# A minibinder series against a YwqK family antitoxin

A tryptophan on one of the target's strands sits where the starting binder's second helix and its sheet meet the same patch of surface. The target is a toxin-antitoxin system YwqK family antitoxin from Verrucomicrobiota, possibly one domain of it, and its partner is an 82-residue minibinder.

Target: MKSLLVFFLMTSLPLLGAETKEVAIKSLQKRGEAGKQRHYLPDQNTPFTGKAVAYWHGGQKMTEISYKDGKRDGTKFHWYETGGKLSEINYKDGKHHGPLIAWNEFGQLRRKGTHVDGQMDGIWRNWYKGGQKENEATYIDGLMGTAIVWTPAGERCPETKVEDGNGIMVRYTEGGWPWLRITYRHGKMTGWRHFPPPPEEKSGPGEVTSVSPPPFQPFRLYCSSISLRPLRRL

Starting binder: MSEKEEMIVELLALFDDFLEYDPENNMLILKIKNLQDIKDAIDLGRHMLRYFRKPGHDVKVYVRFQDKRWRVSDDGVELEDV

Computed backbone of the complex, before any changes:
Amino acid sequence: MKSLLVFFLMTSLPLLGAETKEVAIKSLQKRGEAGKQRHYLPDQNTPFTGKAVAYWHGGQKMTEISYKDGKRDGTKFHWYETGGKLSEINYKDGKHHGPLIAWNEFGQLRRKGTHVDGQMDGIWRNWYKGGQKENEATYIDGLMGTAIVWTPAGERCPETKVEDGNGIMVRYTEGGWPWLRITYRHGKMTGWRHFPPPPEEKSGPGEVTSVSPPPFQPFRLYCSSISLRPLRRL
Amino acid sequence: MSEKEEMIVELLALFDDFLEYDPENNMLILKIKNLQDIKDAIDLGRHMLRYFRKPGHDVKVYVRFQDKRWRVSDDGVELEDV
């Protein structure tokens, strides 16, 4: 029995990925001219094919990246220290291609969309922590077509209107404060501005014009507390 | 090579199209081309801060878009001019 188990384990190693080279990501070297670089192992003159990995200090896999002929090809995975998945990003011939999915540390969707030949394509969605949709935008060949934004409270943003690649998109903090206003023309960002800080943080005259402040904390305070807590046993 | 330098090399290998390190100022800079990515970049930057949370590392983390950058911290982000 013990010999059979040992034999099975030794003979199954090839079946579990023995033909896929797996190296530490820090061992790979980029070589070649800008825009045509490929990844190599230090002692090799052929581009790397296989998987590159990195680990959190505690031993949890942090990332796994698939390479073919020195270029990213296949899925790139990232994990949180807790072992929850952070993202899956697909590549073909060194370019983003196929699904992109990202999750927050609570295992909830954060971002989802698709690339085609390096460009954002189709419907892209982002969510706030807690599962409320933040925005939904469409892209054709990397150009924005439409955008809809909600507040963290679930209300449609009335100022956000992008149609046929033209208009304005407002982004909110997790606390519900509007902080970015982005202008699009013909699917391209043509301008943007940062909203002023909340009135209680200002001391200058003429800075208190936030006539529709959100009910929530400033972006700075909101970002400090939620993302740092481990979610081992929720 | 120090532990910090090894960790920086590892991160640069992971994010080489989006990450830059300034050794003179001990800064990691997440470069984004689209403001749609800014919250992802801030969140990732916060994870990088946790990755370097040891006395003596003192790595600063920024997200940069065009001529503006945000300093990333555990407590939030602050806009700074570049």
């Amino acid at each position: 029995m013990k010999s059979l188990l040992v034999f099975f384990l030794m003979t199954s190693l090839p079946l579990l990925g023995a033909e896929t080279k797996e190296v530490a990501i820090k061992s790979l070297q980029k070589r070649g001219e800008a825009g045509k670089q490929r990844h190599y192992l230090p002692d090799q003159n052929t581009p790397f094919t296989g998987k590159a990995v990195a680990y959190w200090h505690g031993g949890q896999k942090m990332t796994e990246i698939s390479y073919k002929d020195g270029k990213r090809d296949g899925t790139k995975f990232h994990w949180y220290e807790t072992g929850g998945k952070l993202s899956e990003i697909n590549y073909k011939d060194g370019k983003h291609h196929g699904p992109l999915i990202a999750w927050n540390e609570f295992g909830q969707l954060r971002r989802k969309g698709t690339h085609v030949d390096g460009q954002m394509d189709g419907i892209w969605r982002n969510w706030y922590k807690g599962g409320q949709k933040e925005n939904e935008a469409t892209y054709i060949d990397g150009l924005m077509g439409t955008a809809i934004v909600w507040t963290p409270a679930g209300e449609r943003c009335p100022e956000t209107k992008v149609e046929d690649g033209n208009g304005i998109m407002v982004r909110y903090t997790e606390g519900g404060w509007p902080w970015l206003r982005i202008t699009y023309r013909h699917g391209k960002m043509t301008g943007w501005r940062h909203f002023p800080p909340p009135p209680e943080e200002k001391s200058g005259p003429g800075e208190v014009t936030s006539v529709s402040p959100p009910p929530f904390q400033p972006f700075r305070l909101y970002c400090s507390s939620i993302s740092l807590r481990p979610l081992r046993r929720l | 090579m120090s532990e910090k330098e090894e960790m920086i090399v590892e991160l640069l290998a992971l994010f080489d199209d989006f990450l830059e390190y300034d050794p003179e100022n001990n800064m990691l800079i997440l470069k984004i081309k689209n403001l749609q990515d800014i919250k992802d970049a801030i969140d990732l930057g916060r994870h990088m801060l946790r990755y370097f949370r040891k006395p003596g590392h003192d790595v600063k983390v920024y997200v940069r878009f065009q001529d503006k950058r945000w300093r990333v911290s555990d407590d939030g982000v602050e806009l700074e001019d570049v």

That tryptophan is target W192. Binder helix 1 lies along target I25, K26 and H57, while helix 2 runs from target W179, past R110 and R111, to W56. Every structure and outcome here comes from computation, with no assay behind it. Each design is made from the best so far, which I call the parent.

## V9D/P55R

Grafting V9D/P55R onto the starting binder greatly improves its predicted grip. In helix 2, binder P55 has no steady contact, whereas R55 reaches target H57. Position 9, in helix 1, makes no lasting contact as either residue. The pose shifts, bringing binder E3 against target H57 and binder L11 and L14 against target M62. The arginine offers the more visible explanation, but neither swap is made alone. This becomes the parent.

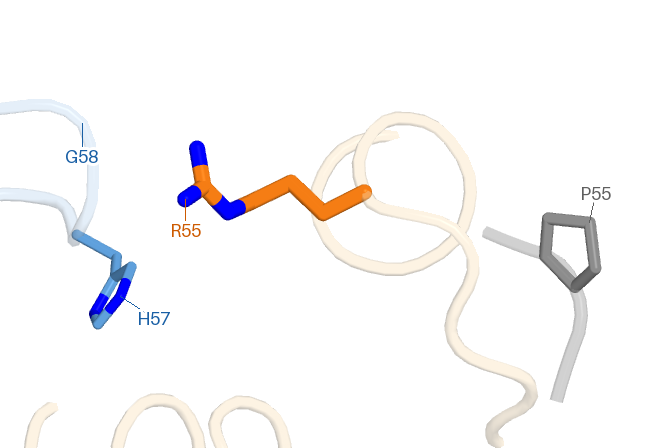
P55R near target H57 and G58, with the old binder laid onto the new pose, the old side chain gray, the new one orange and target residues blue. Only one of the repeated predictions is pictured each time, with dashes for its possible hydrogen bonds; the description keeps to bonds found in a majority of the models.

## L14F/D40P

The L14F/D40P variant is expected to bind more tightly than the parent. At the end of helix 1, F14 keeps leucine's contacts with target I25, M62 and T63 and exchanges A54 for H78. In helix 2, P40 gives up aspartate's salt bridges to target R110 and R111 and simply rests against R111, while binder Q36 gains hydrogen bonds to target N126 and N135. I cannot divide the credit, and both swaps carry forward.

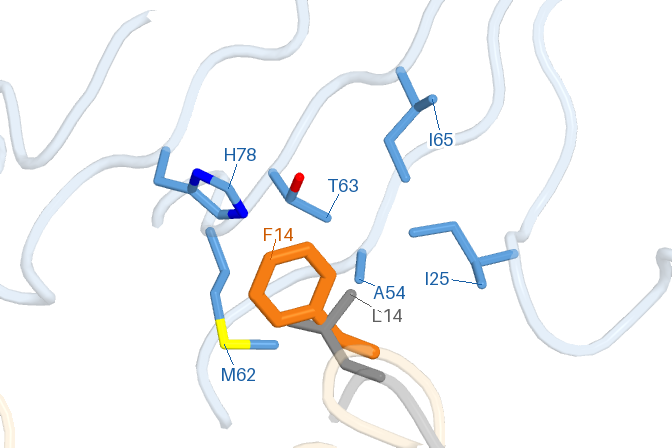
L14F among target I25, A54, M62, T63 and H78.

## I42L/Y51M

I42L/Y51M likely makes a looser binder than the parent, as modelled. Both sit in helix 2. L42 meets target W179 more fully than isoleucine does. M51 retains tyrosine's contacts with target W56 and E81 but loses H57, including a hydrogen bond to its backbone. Methionine has no hydroxyl to donate that bond, which may be the cost. The parent stays.

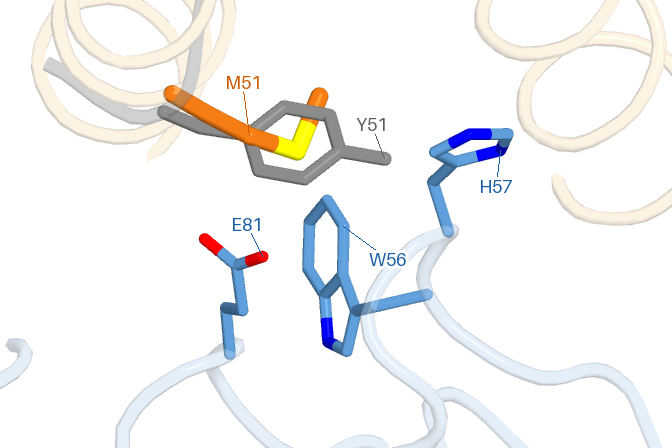
Y51M beside target W56, H57 and E81.

## R55I

With the parent as the baseline, R55I lowers predicted affinity. Arginine lies against target H57, while the shorter, branched isoleucine finds no stable partner, and binder E10 also loses its hold on that histidine. This lone swap shows that position 55 matters, probably through reach and a polar tip. R55 is kept.

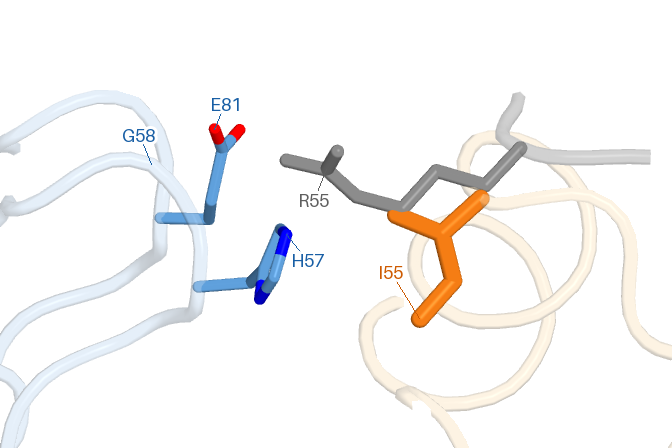
R55I near target H57, G58 and E81.

## L35D/I42F

For L35D/I42F, the prediction is much weaker binding than the parent's. Binder L35, in helix 2, nestles among target L180, I182 and W192, and its backbone hydrogen-bonds to target R171. D35 instead bonds to target Y139 and Y184 in a shifted pose. F42 makes fuller contact with target W179. I suspect the charge placed on a hydrophobic patch, though the phenylalanine could contribute. Neither is retained.

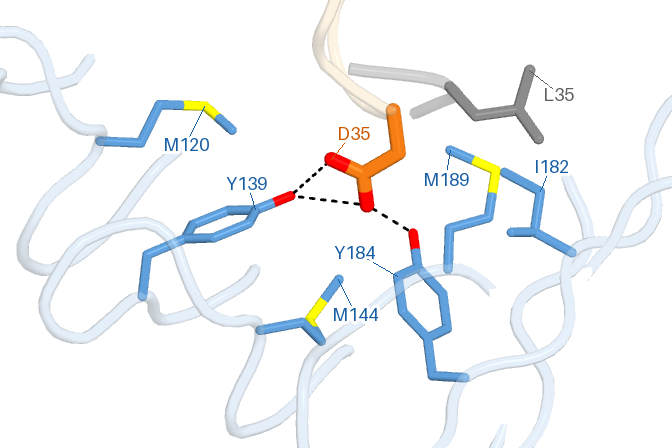
L35D with target Y139, I182, Y184 and M189, the old binder laid onto the new pose.

## D74E

Adding D74E to the parent leaves its modelled grip unchanged. This binder loop position has no persistent contact with either acid, so an extra methylene has little to act on. The parent stands.

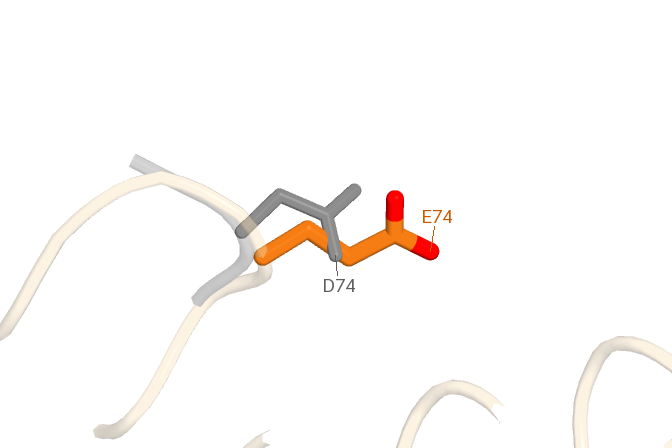
D74E, with no target residue close enough to draw.

## M7Q/I38L

The M7Q/I38L variant is predicted to bind far less tightly than the parent. In helix 1, M7 leans on target H57; Q7 hydrogen-bonds to it and touches target W56. Position 38, in helix 2, contacts target W179 either way. Elsewhere, binder E10 trades target H57 for K26, and binder L35 loses target L180. These contacts do not readily explain so large a drop. Both swaps are dropped.

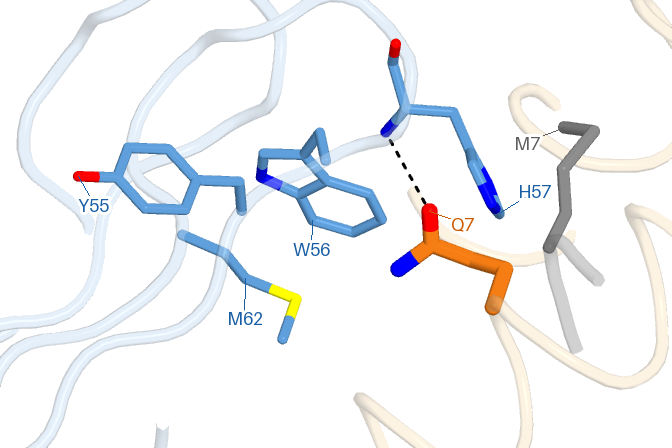
M7Q beside target Y55, W56, H57 and M62.

## D17E/V77A

D17E/V77A leaves the binder neither tighter nor looser than the parent in the prediction. In the loop after helix 1, E17 just grazes target R72, where D17 has no steady partner. On strand 5, A77 loses valine's faint contact with target W179. Both changes look marginal, and neither carries forward.

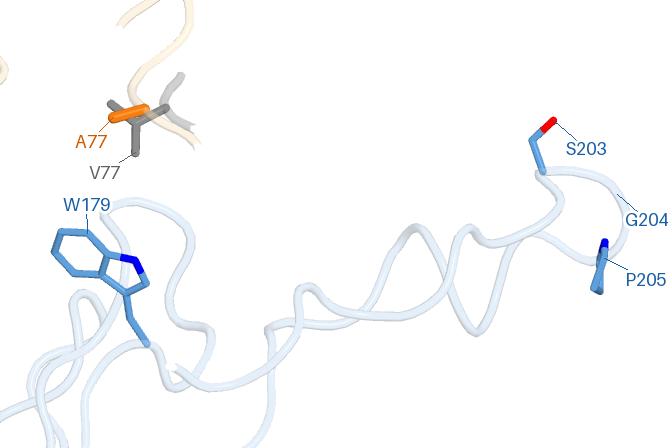
V77A with target W179, S203, G204 and P205.

## R50H/Y51R

Against the parent, R50H/Y51R sharply lowers computed affinity. In helix 2, H50 loses arginine's salt bridge to target E105. R51 gains one to target E81 but lets go of H57, and binder K54 loses its own bridge to target E81. Both replacements of binder Y51 thus forfeit the hydrogen bond to the target H57 backbone, which suggests that it matters, although each comes with another swap. The parent is unchanged.

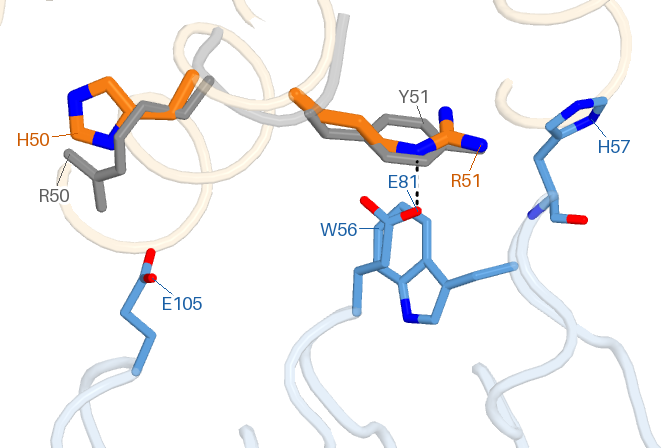
Y51R and R50H with target W56, H57, E81 and E105.

## F14S

For F14S, the computed call is improved binding over the parent. Serine gives up the ring's packing against target I25 but still touches M62, and it hydrogen-bonds to target T63 and, through its backbone, to H78. Binder F15 now reaches target M62, and binder E10 pairs with target K26. My reading is that a small polar residue satisfies the threonine and lets its neighbours settle. This is the new parent.

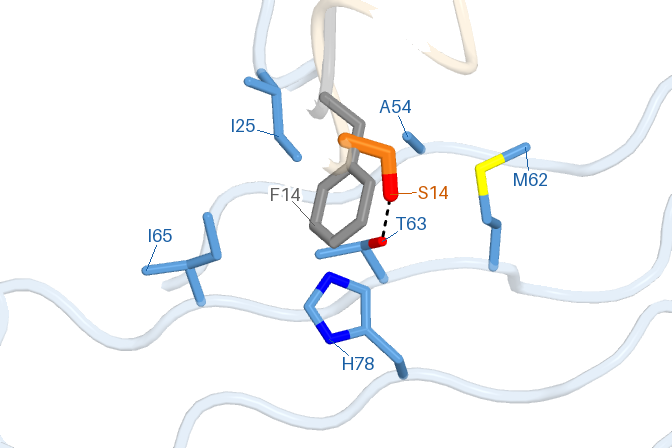
F14S among target I25, M62, T63 and H78.

## F15Y/R55Y

Putting F15Y/R55Y into the parent leaves its predicted grip about the same. In the loop, Y15 keeps target H78 but loses phenylalanine's contacts with M62 and L86. Y55 still lies on target H57 and replaces arginine's salt bridge to target E81 with hydrogen bonds to E81 and the G58 backbone. Tyrosine may be a fair substitute there, or the swaps may offset each other. Neither is adopted.

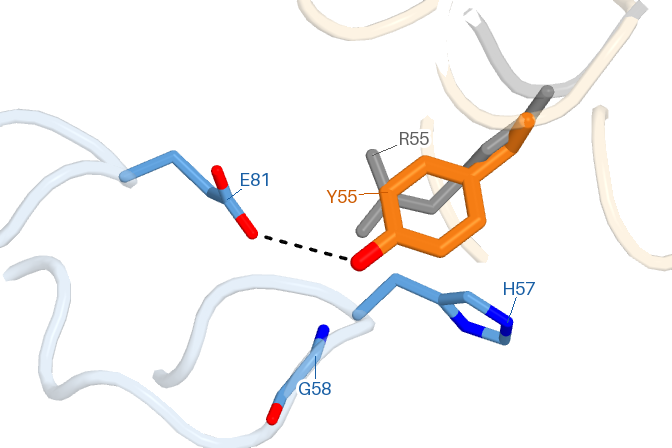
R55Y beside target H57, G58 and E81.

## K39Y/Q66Y

The K39Y/Q66Y variant should, by prediction, bind about as well as the parent. In helix 2, Y39 loses lysine's salt bridges to target E134 and E174 but preserves the packing on E134 and W179 and the bond to the Y172 backbone. It also hydrogen-bonds to target W179 and removes a positive charge near target R171, which may compensate. In a loop, Y66 loses glutamine's hydrogen bond to target W192. The parent remains.

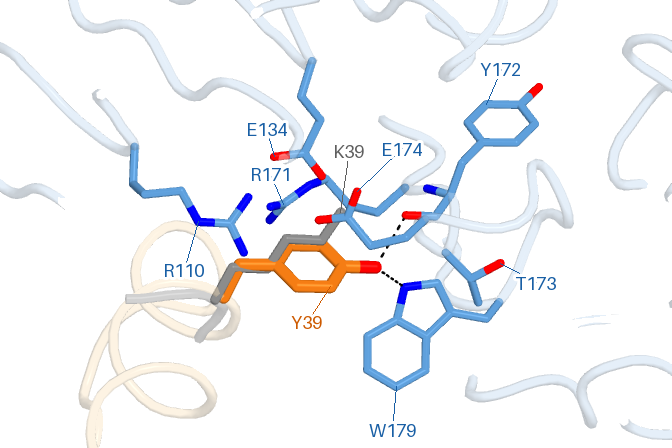
K39Y among target E134, R171, Y172, E174 and W179.

## L44F

L44F is expected to make the binder neither tighter nor looser than the parent. This helix 2 leucine touches target L86, and phenylalanine reaches target W56 as well. There seems to be room for a ring, but the added contact brings no clear benefit, so L44 stays.

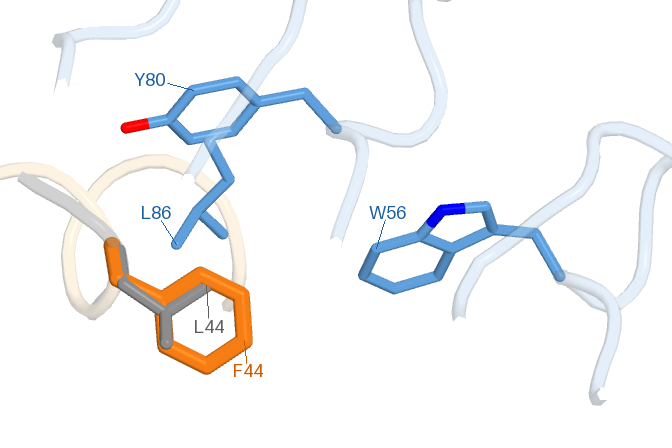
L44F near target W56, Y80 and L86.

## E3S

E3S keeps predicted affinity at the parent's level. Early in helix 1, glutamate lies against target H57 and hydrogen-bonds to it, whereas serine scarcely reaches it. That interaction appears dispensable, though the parent keeps E3.

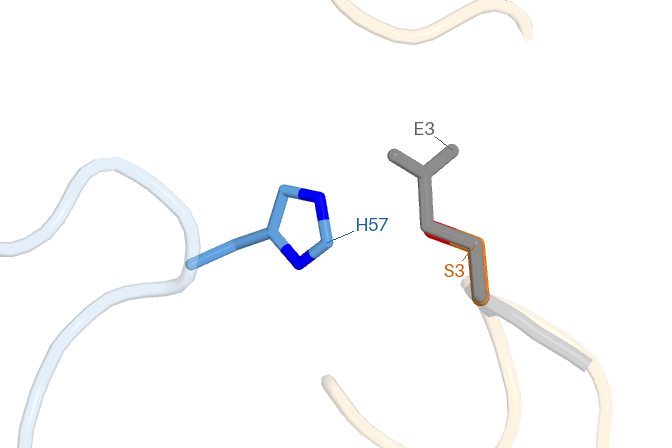
E3S beside target H57.

## S14L/R55L

For S14L/R55L, modelled binding is weaker than the parent's. L14 touches target M62 and T63 but loses the hydrogen bonds to T63 and H78. L55 still meets target H57 but cannot form the salt bridge to E81. Packing survives at both sites while polar bonds disappear, a plausible cause that I cannot assign to either swap alone. Neither is kept.

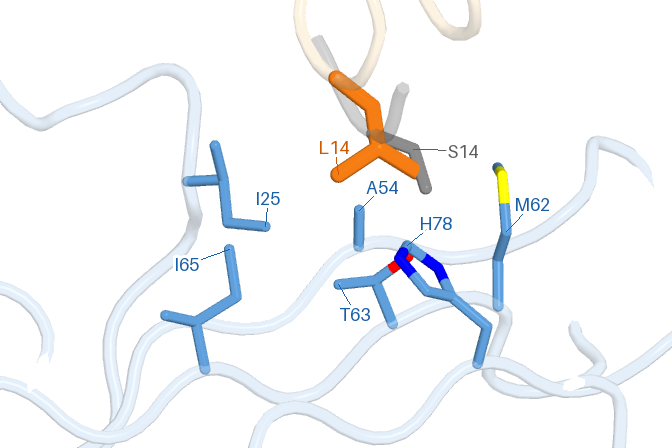
S14L among target I25, M62, T63 and H78.

## L44S/R50A

Grafting L44S/R50A onto the parent leaves its computed grip essentially unchanged. S44 only brushes target L86, and A50 loses the salt bridge to target E105. Neither contact seems essential, which points toward position 51 as the likelier source of the R50H/Y51R loss. The parent is retained.

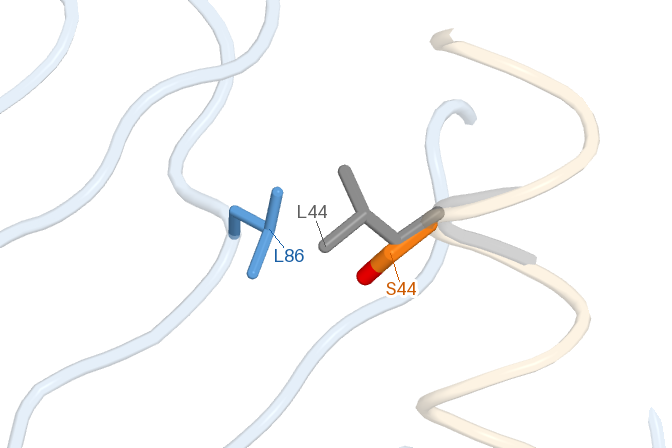
L44S next to target L86.

## E10T

The E10T variant is predicted to bind about as well as the parent. In helix 1, threonine replaces glutamate's salt bridge to target K26 with a hydrogen bond and adds contact with target M62. It looks like an even exchange, and E10 stays.

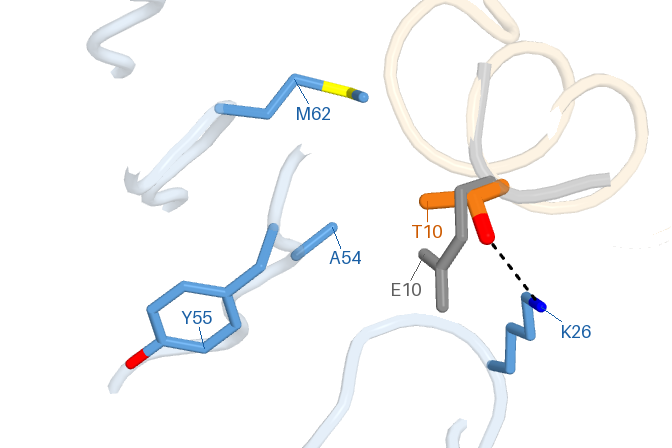
E10T with target K26, A54, Y55 and M62.

## The best design and what this target wants

The best design is the F14S parent, which differs from the start by V9D/L14S/D40P/P55R and is predicted to bind far better, with a confidently modelled interface.

Final binder: MSEKEEMIDELLASFDDFLEYDPENNMLILKIKNLQDIKPAIDLGRHMLRYFRKRGHDVKVYVRFQDKRWRVSDDGVELEDV

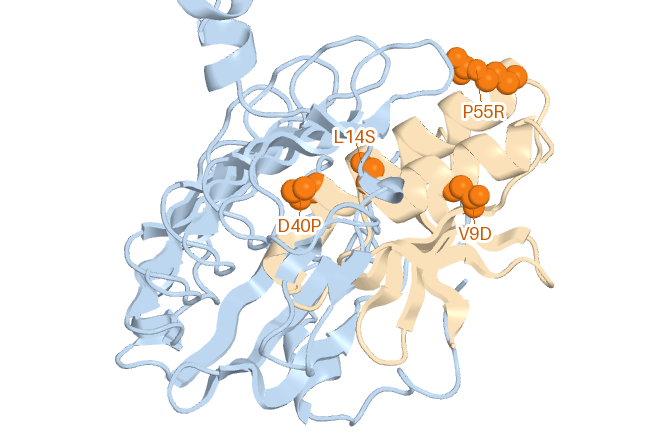
The whole final complex, with the target pale blue, the binder pale orange and side chains that differ from the start as orange spheres.

The predictions favor long side chains with polar ends around target W56, H57 and E81: tyrosine at binder position 51 and arginine, or perhaps tyrosine, at 55. At binder position 14 they favor serine, which can hydrogen-bond to target T63. Single swaps support R55 over isoleucine and S14 over phenylalanine, while the case for Y51 rests on paired swaps.

Along helix 2, the favored design places hydrophobic L35 against target I182 and W192, and I38 and I42 against target W179. Binder Q36 bonds to target N126 and N135, binder D37 and D43 pair with target R111 and R110, and binder F65 and W70 cover target W192, though these residues are never varied. Binder positions 3, 10, 44 and 74 each tolerate the lone swap tried there.

The predictions argue against aliphatic residues at 55 and, less directly, against a charge at 35, losing the tyrosine at 51, or combining M7Q with I38L. Extra contacts alone are a poor guide, since several designs gain packing or hydrogen bonds with no gain in predicted affinity.